# Mutating a minibinder against a histidine kinase

The target is a histidine kinase from Azospirillum doebereinerae, possibly a single domain.

Target sequence: MPQDDIAPASSANAFGIPSAADIRSLTEERKRLKAAEEARERALLDEEEKHRKDLFFSRKLTPEVVDRIMRRVRTAAENGQSELLLGHFPSAWCTDHGRKINVREDGWPDTLQGMAREFYEFWDANLKASGFHIAVEIISFPDGMPGEVGVTLSWSA

Starting binder: SYRPAPWRPLNRVLRDPALLARIRRGVRRYARFLGQPPDGIEILRAAVREVQDDGETSYNIFVEYRYADGSVDPNAIDILPDDPLLARLERLL

Folding the sequences together gives this model.
């Protein structure tokens, strides 16, 4: 690429002005650096998602996790809330990709896996009788597809 | 924090061509996901809710739709804060 290659009458080199080719090179370098940065950011997000998925499927609902959840519930109640979104996860992590949850079909709890399944079972066995309600529902719909499943605990009458 | 407003009926979104096209795209995609034919689908009604999430406003558009065989399913789509249709939707609210 010729730097400073300009027509004989060009004012670019006579006044120390870079050529149009030089300026285009700056634009293309900026585009390459931006693309590389975006690729790095995507790779980090992909790795984080894989780690989050591994924990979701492998982690157990221990008494320590339950205590942490109930502290969040207590804080929400002290702030005047009657419900709390405990968390959310991709609908793809359900056995049917969130289909039964989305249409409220009977048997939807059986589609839950990992930590979501464990918390639902804990609620059913321990919290339901004490007056807590659970809502498991699709909370986002990217381009018409079920996105995230939200798990909400409530304590209103 | 995630805070959805109650759903409110808003069938006039179905009369806006750009919003209807987005809705039909989502509905057809979801119909294929359910294993249902996407041709001949009729959108029956729409509702909208505002969602506040960490100080940002988005919307969900709910629809009920009918397949060619007469059966009915629900669907929804998101209109996110950076969606080019956001201002268009807000003018109908």
């Amino acid at each position: 690429m010729p730097q400073d290659d300009i027509a004989p009458a060009s004012s670019a080199n006579a006044f120390g002005i870079p050529s149009a080719a030089d300026i285009r090179s700056l634009t293309e370098e900026r585009k390459r650096l931006k693309a590389a940065e975006e690729a790095r950011e995507r790779a980090l997000l992909d790795e984080e998602e894989k780690h989050r998925k591994d924990l979701f499927f492998s982690r157990k609902l221990t008494p320590e996790v339950v205590d942490r959840i109930m502290r969040r519930v207590r804080t929400a109640a002290e702030n005047g809330q009657s419900e709390l979104l405990l968390g959310h996860f991709p609908s793809a992590w359900c056995t049917d990709h969130g289909r039964k949850i989305n249409v409220r079909e009977d048997g939807w709890p059986d589609t839950l896996q990992g930590m979501a399944r464990e918390f639902y079972e804990f609620w059913d066995a321990n919290l339901k009788a004490s007056g807590f309600h659970i809502a498991v529902e699709i909370i986002s719909f990217p381009d018409g597809m079920p996105g995230e499943v939200g798990v909400t605990l409530s304590w209103s009458a | 924090s995630y805070r959805p407003a109650p759903w409110r009926p808003l069938n006039r979104v179905l009369r806006d061509p750009a919003l209807l096209a987005r809705i039909r795209r989502g509905v057809r995609r979801y119909a294929r996901f359910l294993g249902q034919p996407p041709d001949g689908i009729e959108i029956l009604r729409a509702a909208v809710r505002e969602v506040q999430d960490d100080g940002e406003t988005s919307y969900n558009i709910f629809v009920e739709y009918r397949y060619a065989d007469g059966s009915v399913d629900p669907n929804a789509i998101d209109i996110l804060p950076d969606d080019p249709l956001l201002a268009r939707l807000e003018r109908l609210l």

All structures and binding changes here come from a model's predictions of each variant's interface, not from measurement.

## 1. F33V+N60L

Binder Phe33, in helix 2, rests against target His97 and Met145, while Asn60, in strand 3, grazes target Ile139 and Phe141. Would F33V+N60L outcompete the starting design, our first template?

Result: No, it is predicted to lose. The model cannot place it reliably, and neither mutation can be blamed alone.

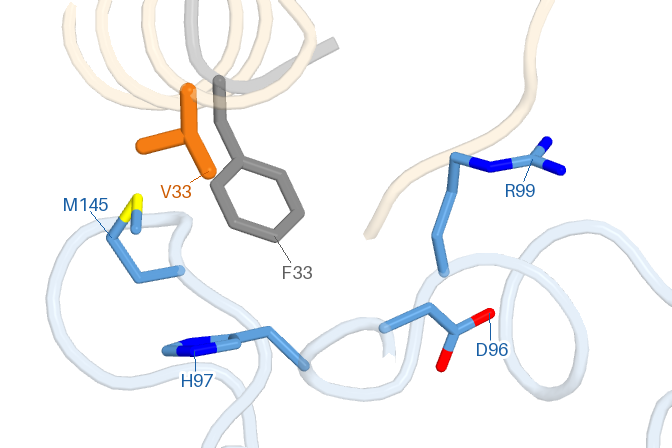
F33V near target His97 and Met145, with the old side chain gray, the new one orange and target residues blue. The close-ups each come from a single predicted structure, whose polar contacts are dashed; some don't hold up in repeat predictions, and the text doesn't count them.

## 2. N60H+I77S

Binder Asn60 skims target Ile139 and Phe141, and Ile77, in strand 4, skims target Phe141 and Gly144. With N60H+I77S, is binding predicted to drop?

Result: No, it is predicted to rise, and this candidate becomes the template. His60 lies against target Ile139 and Phe141 and hydrogen-bonds to the Ile139 backbone. Ser77 stays peripheral, and binder Arg25 loses its salt bridge to target Asp143. Histidine's polar ring may explain the gain, though neither mutation is tested alone.

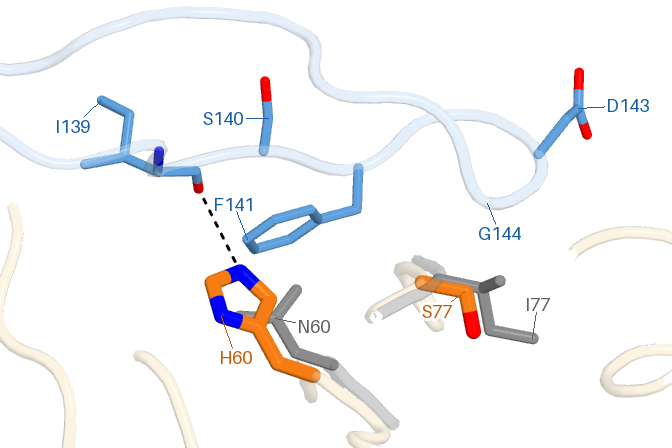
N60H+I77S near target Ile139, Phe141 and Gly144.

## 3. D78L

Binder Asp78, in strand 4, contacts target Ser140 and Phe141, hydrogen-bonding to the latter's backbone through both its side chain and its backbone. Would D78L hurt the binder's grip?

Result: Yes, predicted binding weakens sharply, and no dependable arrangement emerges. A likely cause is that leucine's side chain cannot hydrogen-bond.

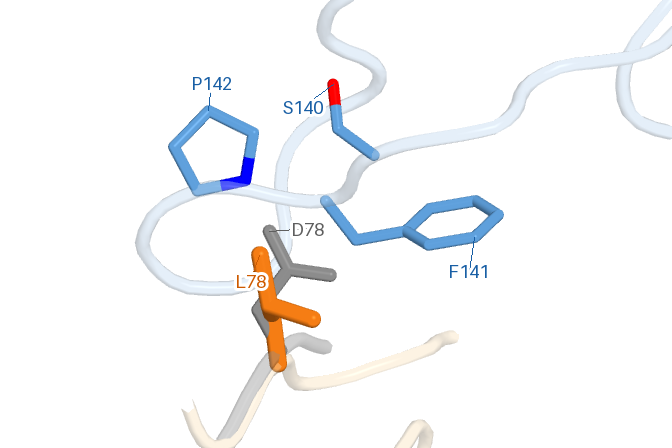
D78L laid onto the template's pose, beside target Ser140, Phe141 and Pro142.

## 4. F33M+H60V

Binder Phe33 touches target Met145, and His60 engages target Ile139 and Phe141. Is F33M+H60V worse at binding than the template?

Result: Yes, it is predicted to be far worse, with its placement uncertain. Losing two rings and histidine's hydrogen bond could explain this, but the effects cannot be separated.

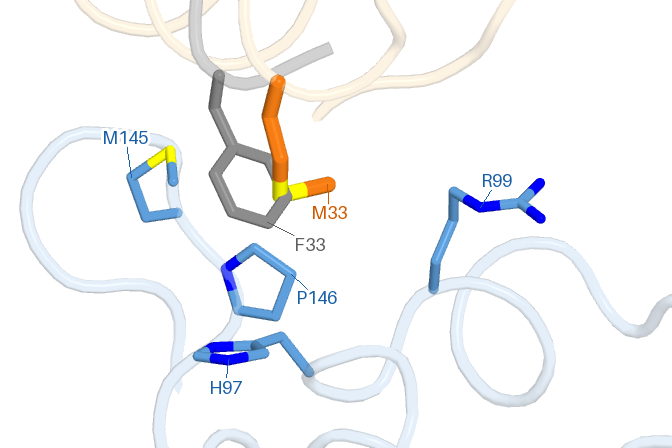
F33M near target His97, Met145 and Pro146.

## 5. Y2M

Binder Tyr2, in strand 1, lies against target Leu85 and Ile139. Does Y2M send binding up, down or leave it flat?

Result: Down, in the prediction. Met2 keeps only target Ile139, suggesting that a broad ring spans these two hydrophobic strand residues better.

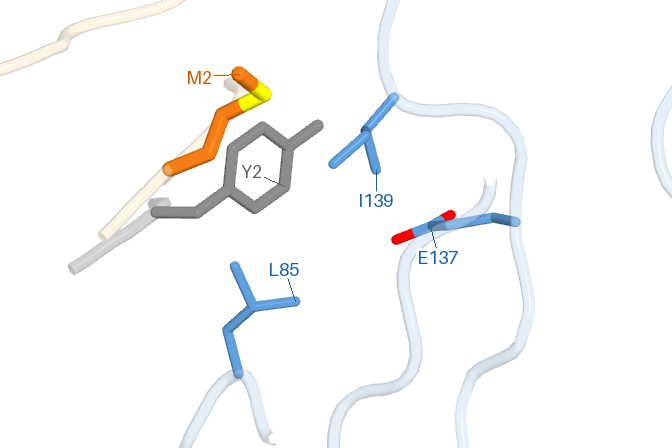
Y2M near target Leu85 and Ile139.

## 6. D78Y

Binder Asp78 offers its short carboxylate to the backbone of target Phe141. Where does D78Y stand relative to the template?

Result: Far behind in predicted binding, without a trustworthy docking position. Tyrosine can hydrogen-bond, but is probably too long and bulky to replace aspartate here.

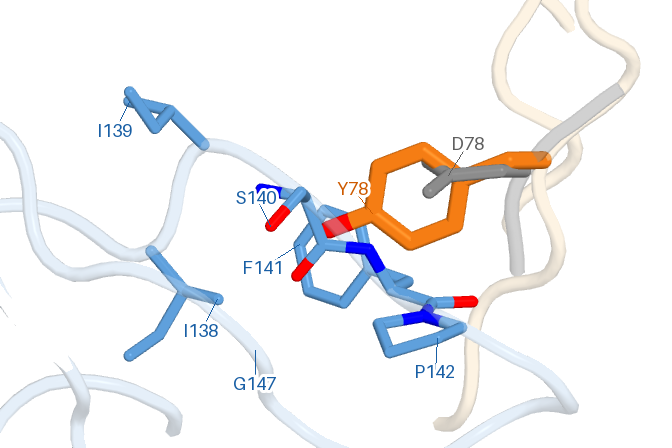
D78Y laid onto the template's pose, beside target Ser140, Phe141 and Pro142.

## 7. Y2L

Binder Tyr2 bridges target Leu85 and Ile139. Would Y2L outcompete the template?

Result: No, it is expected to lose. Leu2 merely brushes target Leu85. As with methionine, hydrophobicity without the ring seems insufficient.

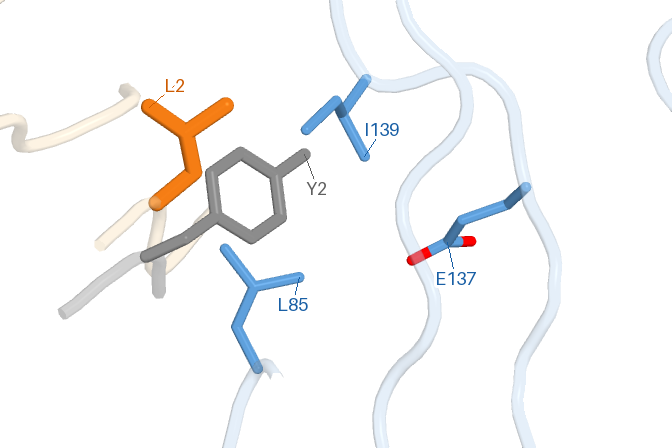
Y2L near target Leu85 and Ile139.

## 8. W7F

Binder Trp7 sits in a loop and makes no consistent contact with the target. If W7F is introduced, is binding predicted to drop?

Result: No, it is predicted to rise, and W7F joins the template. Phe7 makes no lasting contact either, so the contacts leave this gain unexplained.

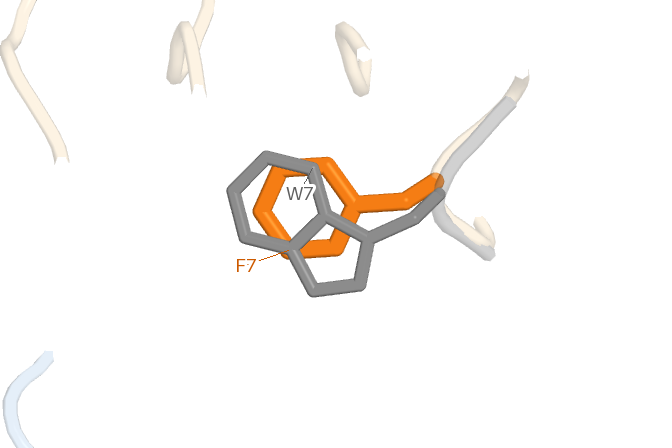
W7F, with no target residue close enough to draw.

## 9. Y30L

Binder Tyr30, in helix 2, hydrogen-bonds to target Asn102 and leans on Met145 and Pro146. Would Y30L loosen the binder's grip?

Result: Yes, modelled binding weakens greatly. Leu30 retains target Met145 and Pro146 but loses the hydrogen bond. Both the hydroxyl and the ring's shape may matter in this template.

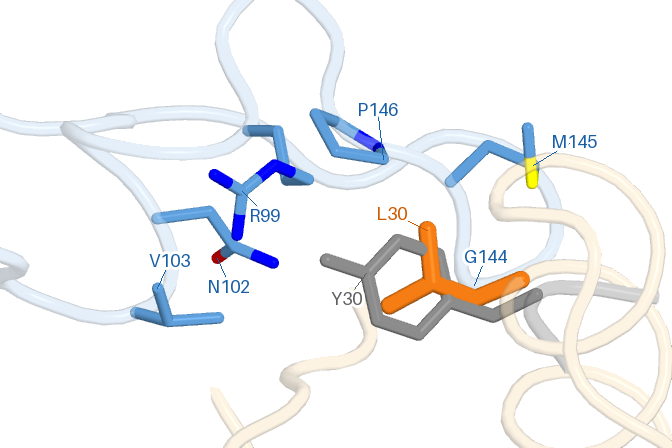
Y30L near target Asn102, Met145 and Pro146.

## 10. F33A

Binder Phe33 touches the target loop residues His97 and Met145. Is F33A worse at binding than the template?

Result: Yes, it is computed to be worse. Ala33 keeps target Met145 but is apparently too short to reach His97.

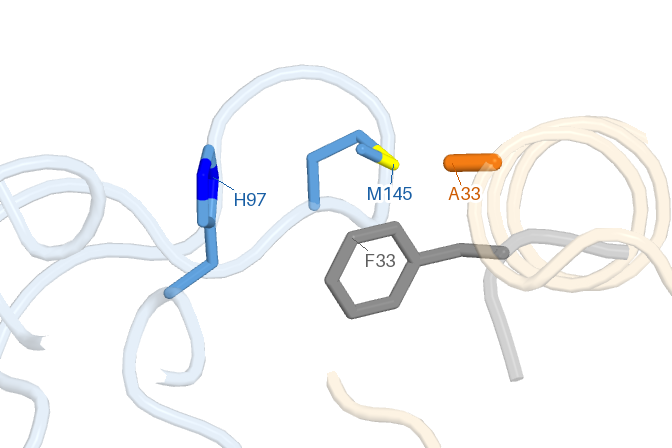
F33A near target His97 and Met145.

## 11. F33Y

F33Y adds a hydroxyl to the binder ring that meets target His97 and Met145. Is binding up, down or flat?

Result: Down, the model predicts. Tyr33 keeps both partners, so the contacts do not explain the drop. The polar hydroxyl may be poorly accommodated.

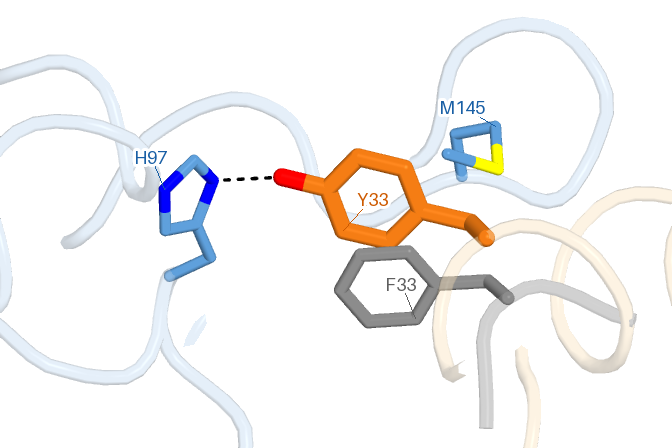
F33Y near target His97 and Met145.

## 12. F33W

F33W enlarges that same binder ring beside target His97 and Met145. Where does this candidate stand against the template?

Result: About level in predicted binding, so Phe33 stays. Trp33 keeps both contacts and adds target Pro146, suggesting that there is room for a larger aromatic but little reward.

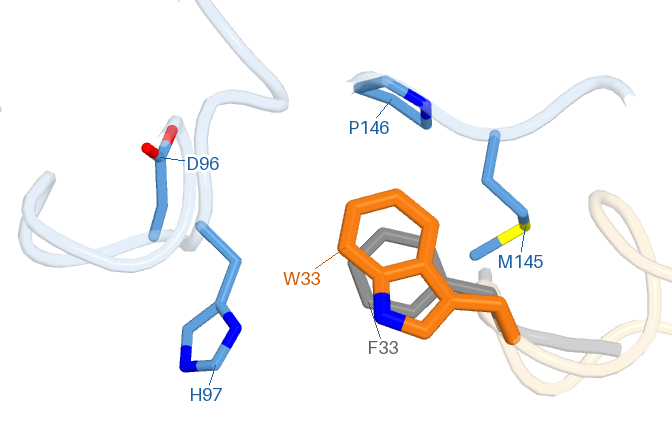
F33W near target His97, Met145 and Pro146.

## 13. L34R

Binder Leu34, in helix 2, rests against Arg99 in a target helix. Would L34R outcompete the template?

Result: No, it is predicted to lose by a wide margin. Arg34 still contacts target Arg99, but the neighboring positive charges probably repel, whereas leucine offers an uncharged surface.

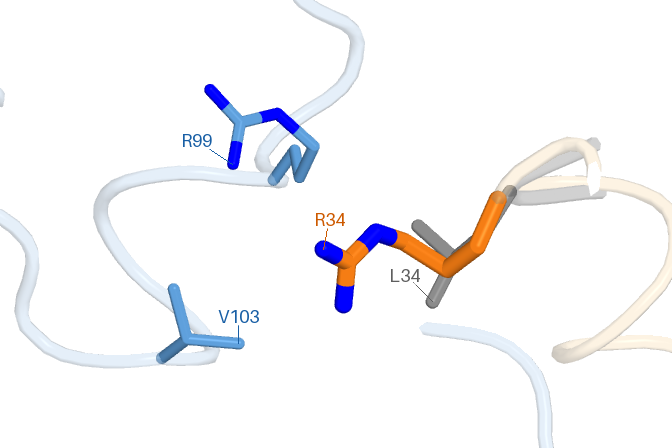
L34R near target Arg99 and Val103.

## 14. P74G

Binder Pro74, in strand 4, sits against target Val103. Assuming P74G is made, is binding predicted to drop?

Result: No, it is predicted to rise, and the template takes Gly74. Its backbone hydrogen-bonds to target Asn102, as does binder Asn75. Binder Arg49 gains a salt bridge to target Glu137 and a hydrogen bond to the Ile138 backbone. Meanwhile, binder Tyr30 loses its bond to target Asn102, and binder Asp78 loses its backbone pairing with target Phe141. Removing proline's rigidity may let the interface settle differently.

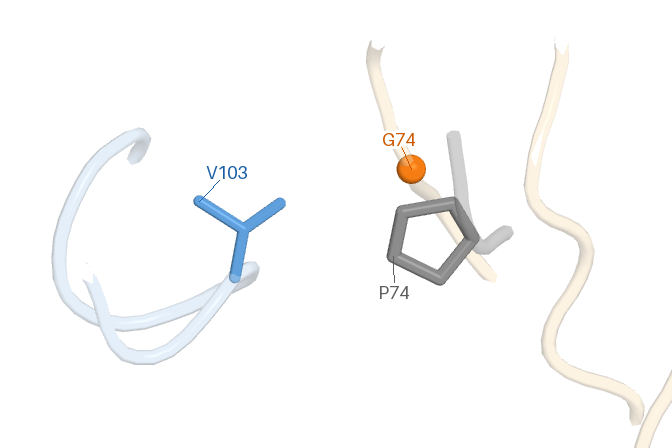
P74G near target Val103.

## 15. N75V

Binder Asn75, in strand 4, hydrogen-bonds to target Asn102 and the Gly144 backbone, and touches target Pro146. Would N75V hurt the binder's grip?

Result: Yes, predicted binding falls steeply, and the model is unsure where the candidate sits. Valine's nonpolar side chain can make neither bond, which probably explains the loss.

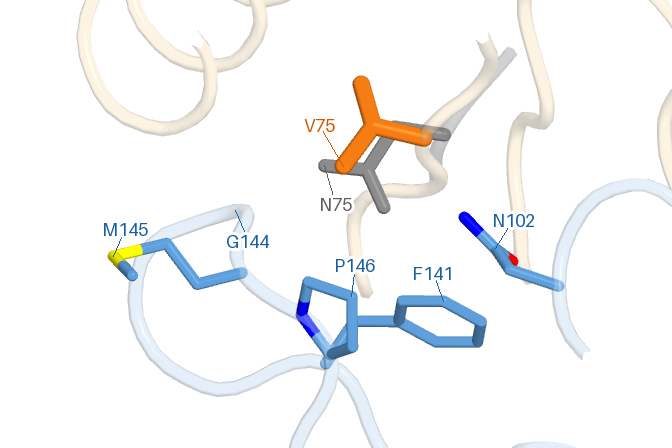
N75V near target Asn102, Gly144 and Pro146.

## 16. F62R

Binder Phe62, in strand 3, only grazes target Asn102 and Val103. Is F62R worse at binding than the template?

Result: No, it is predicted to be better and is carried forward. Arg62 hydrogen-bonds to both the backbone and side chain of target Asn102, although binder Arg49 loses its bond to target Ile138. A long hydrogen-bond donor seems to suit this polar spot better than a nonpolar ring.

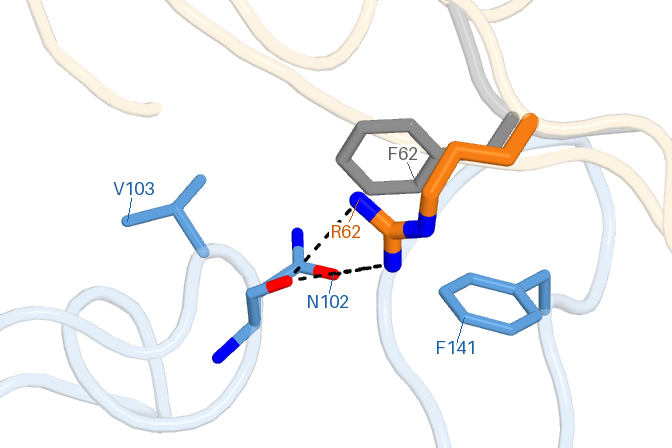
F62R near target Asn102, Val103 and Phe141.

## 17. R3N+Y30I

Binder Arg3, in strand 1, brushes target Gln81 and Glu83, while Tyr30 rests on target Met145 and Pro146. With R3N+Y30I, is binding up, down or flat?

Result: Predicted binding goes down, so the template stands. Asn3 grazes only target Glu83, and Ile30 keeps both contacts. Losing the ring may matter, as with Y30L, but so may losing arginine's charge.

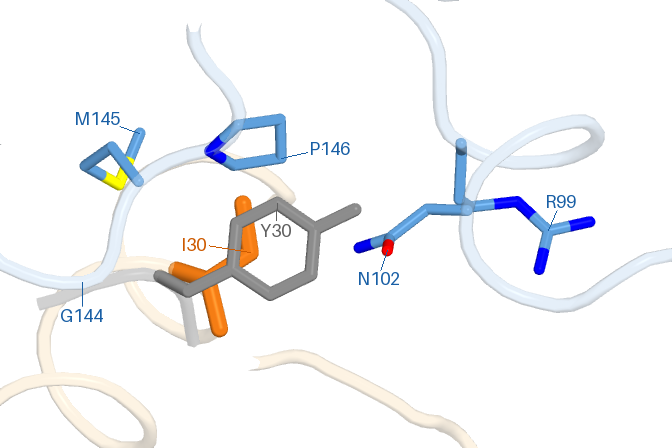
Y30I near target Asn102, Met145 and Pro146.

## Which design comes out best?

The best design carries W7F+N60H+F62R+P74G+I77S. It is predicted to bind far better than the start, with a confidently modelled interface.

Final binder: SYRPAPFRPLNRVLRDPALLARIRRGVRRYARFLGQPPDGIEILRAAVREVQDDGETSYHIRVEYRYADGSVDGNASDILPDDPLLARLERLL

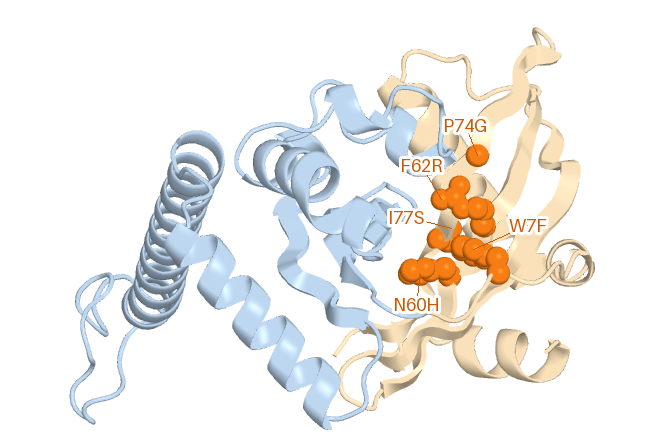
The final complex, with the target pale blue, the binder pale orange and side chains that differ from the start as orange spheres.

## What does this target want from a binder?

The predictions favor polar side chains that reach the target's backbone and its Asn102. Binder His60 bonds to the backbone of target Ile139, Asp78 to that of target Phe141, and Asn75 to that of target Gly144. Binder Arg62 and Asn75 both engage target Asn102, and glycine is preferred over proline at binder position 74.

They also favor aromatic rings on the binder: Tyr2 across target Leu85 and Ile139, Tyr30 on target Met145 and Pro146, and phenylalanine or tryptophan at 33 against target His97 and Met145. Uncharged binder Leu34 suits target Arg99, while binder Phe7 helps for no evident reason. Salt bridges from binder Arg29 and Arg49 to target Asp143 and Glu137, respectively, and binder Ala76 against target Phe141 complete the modelled interface, though none is tested directly.

In the binder, the predictions argue most strongly against replacing Asp78 or Asn75 with hydrophobic or bulky residues, putting leucine at 30, or placing a positive charge at 34. They also disfavor aliphatic side chains at 2, and alanine or tyrosine at 33.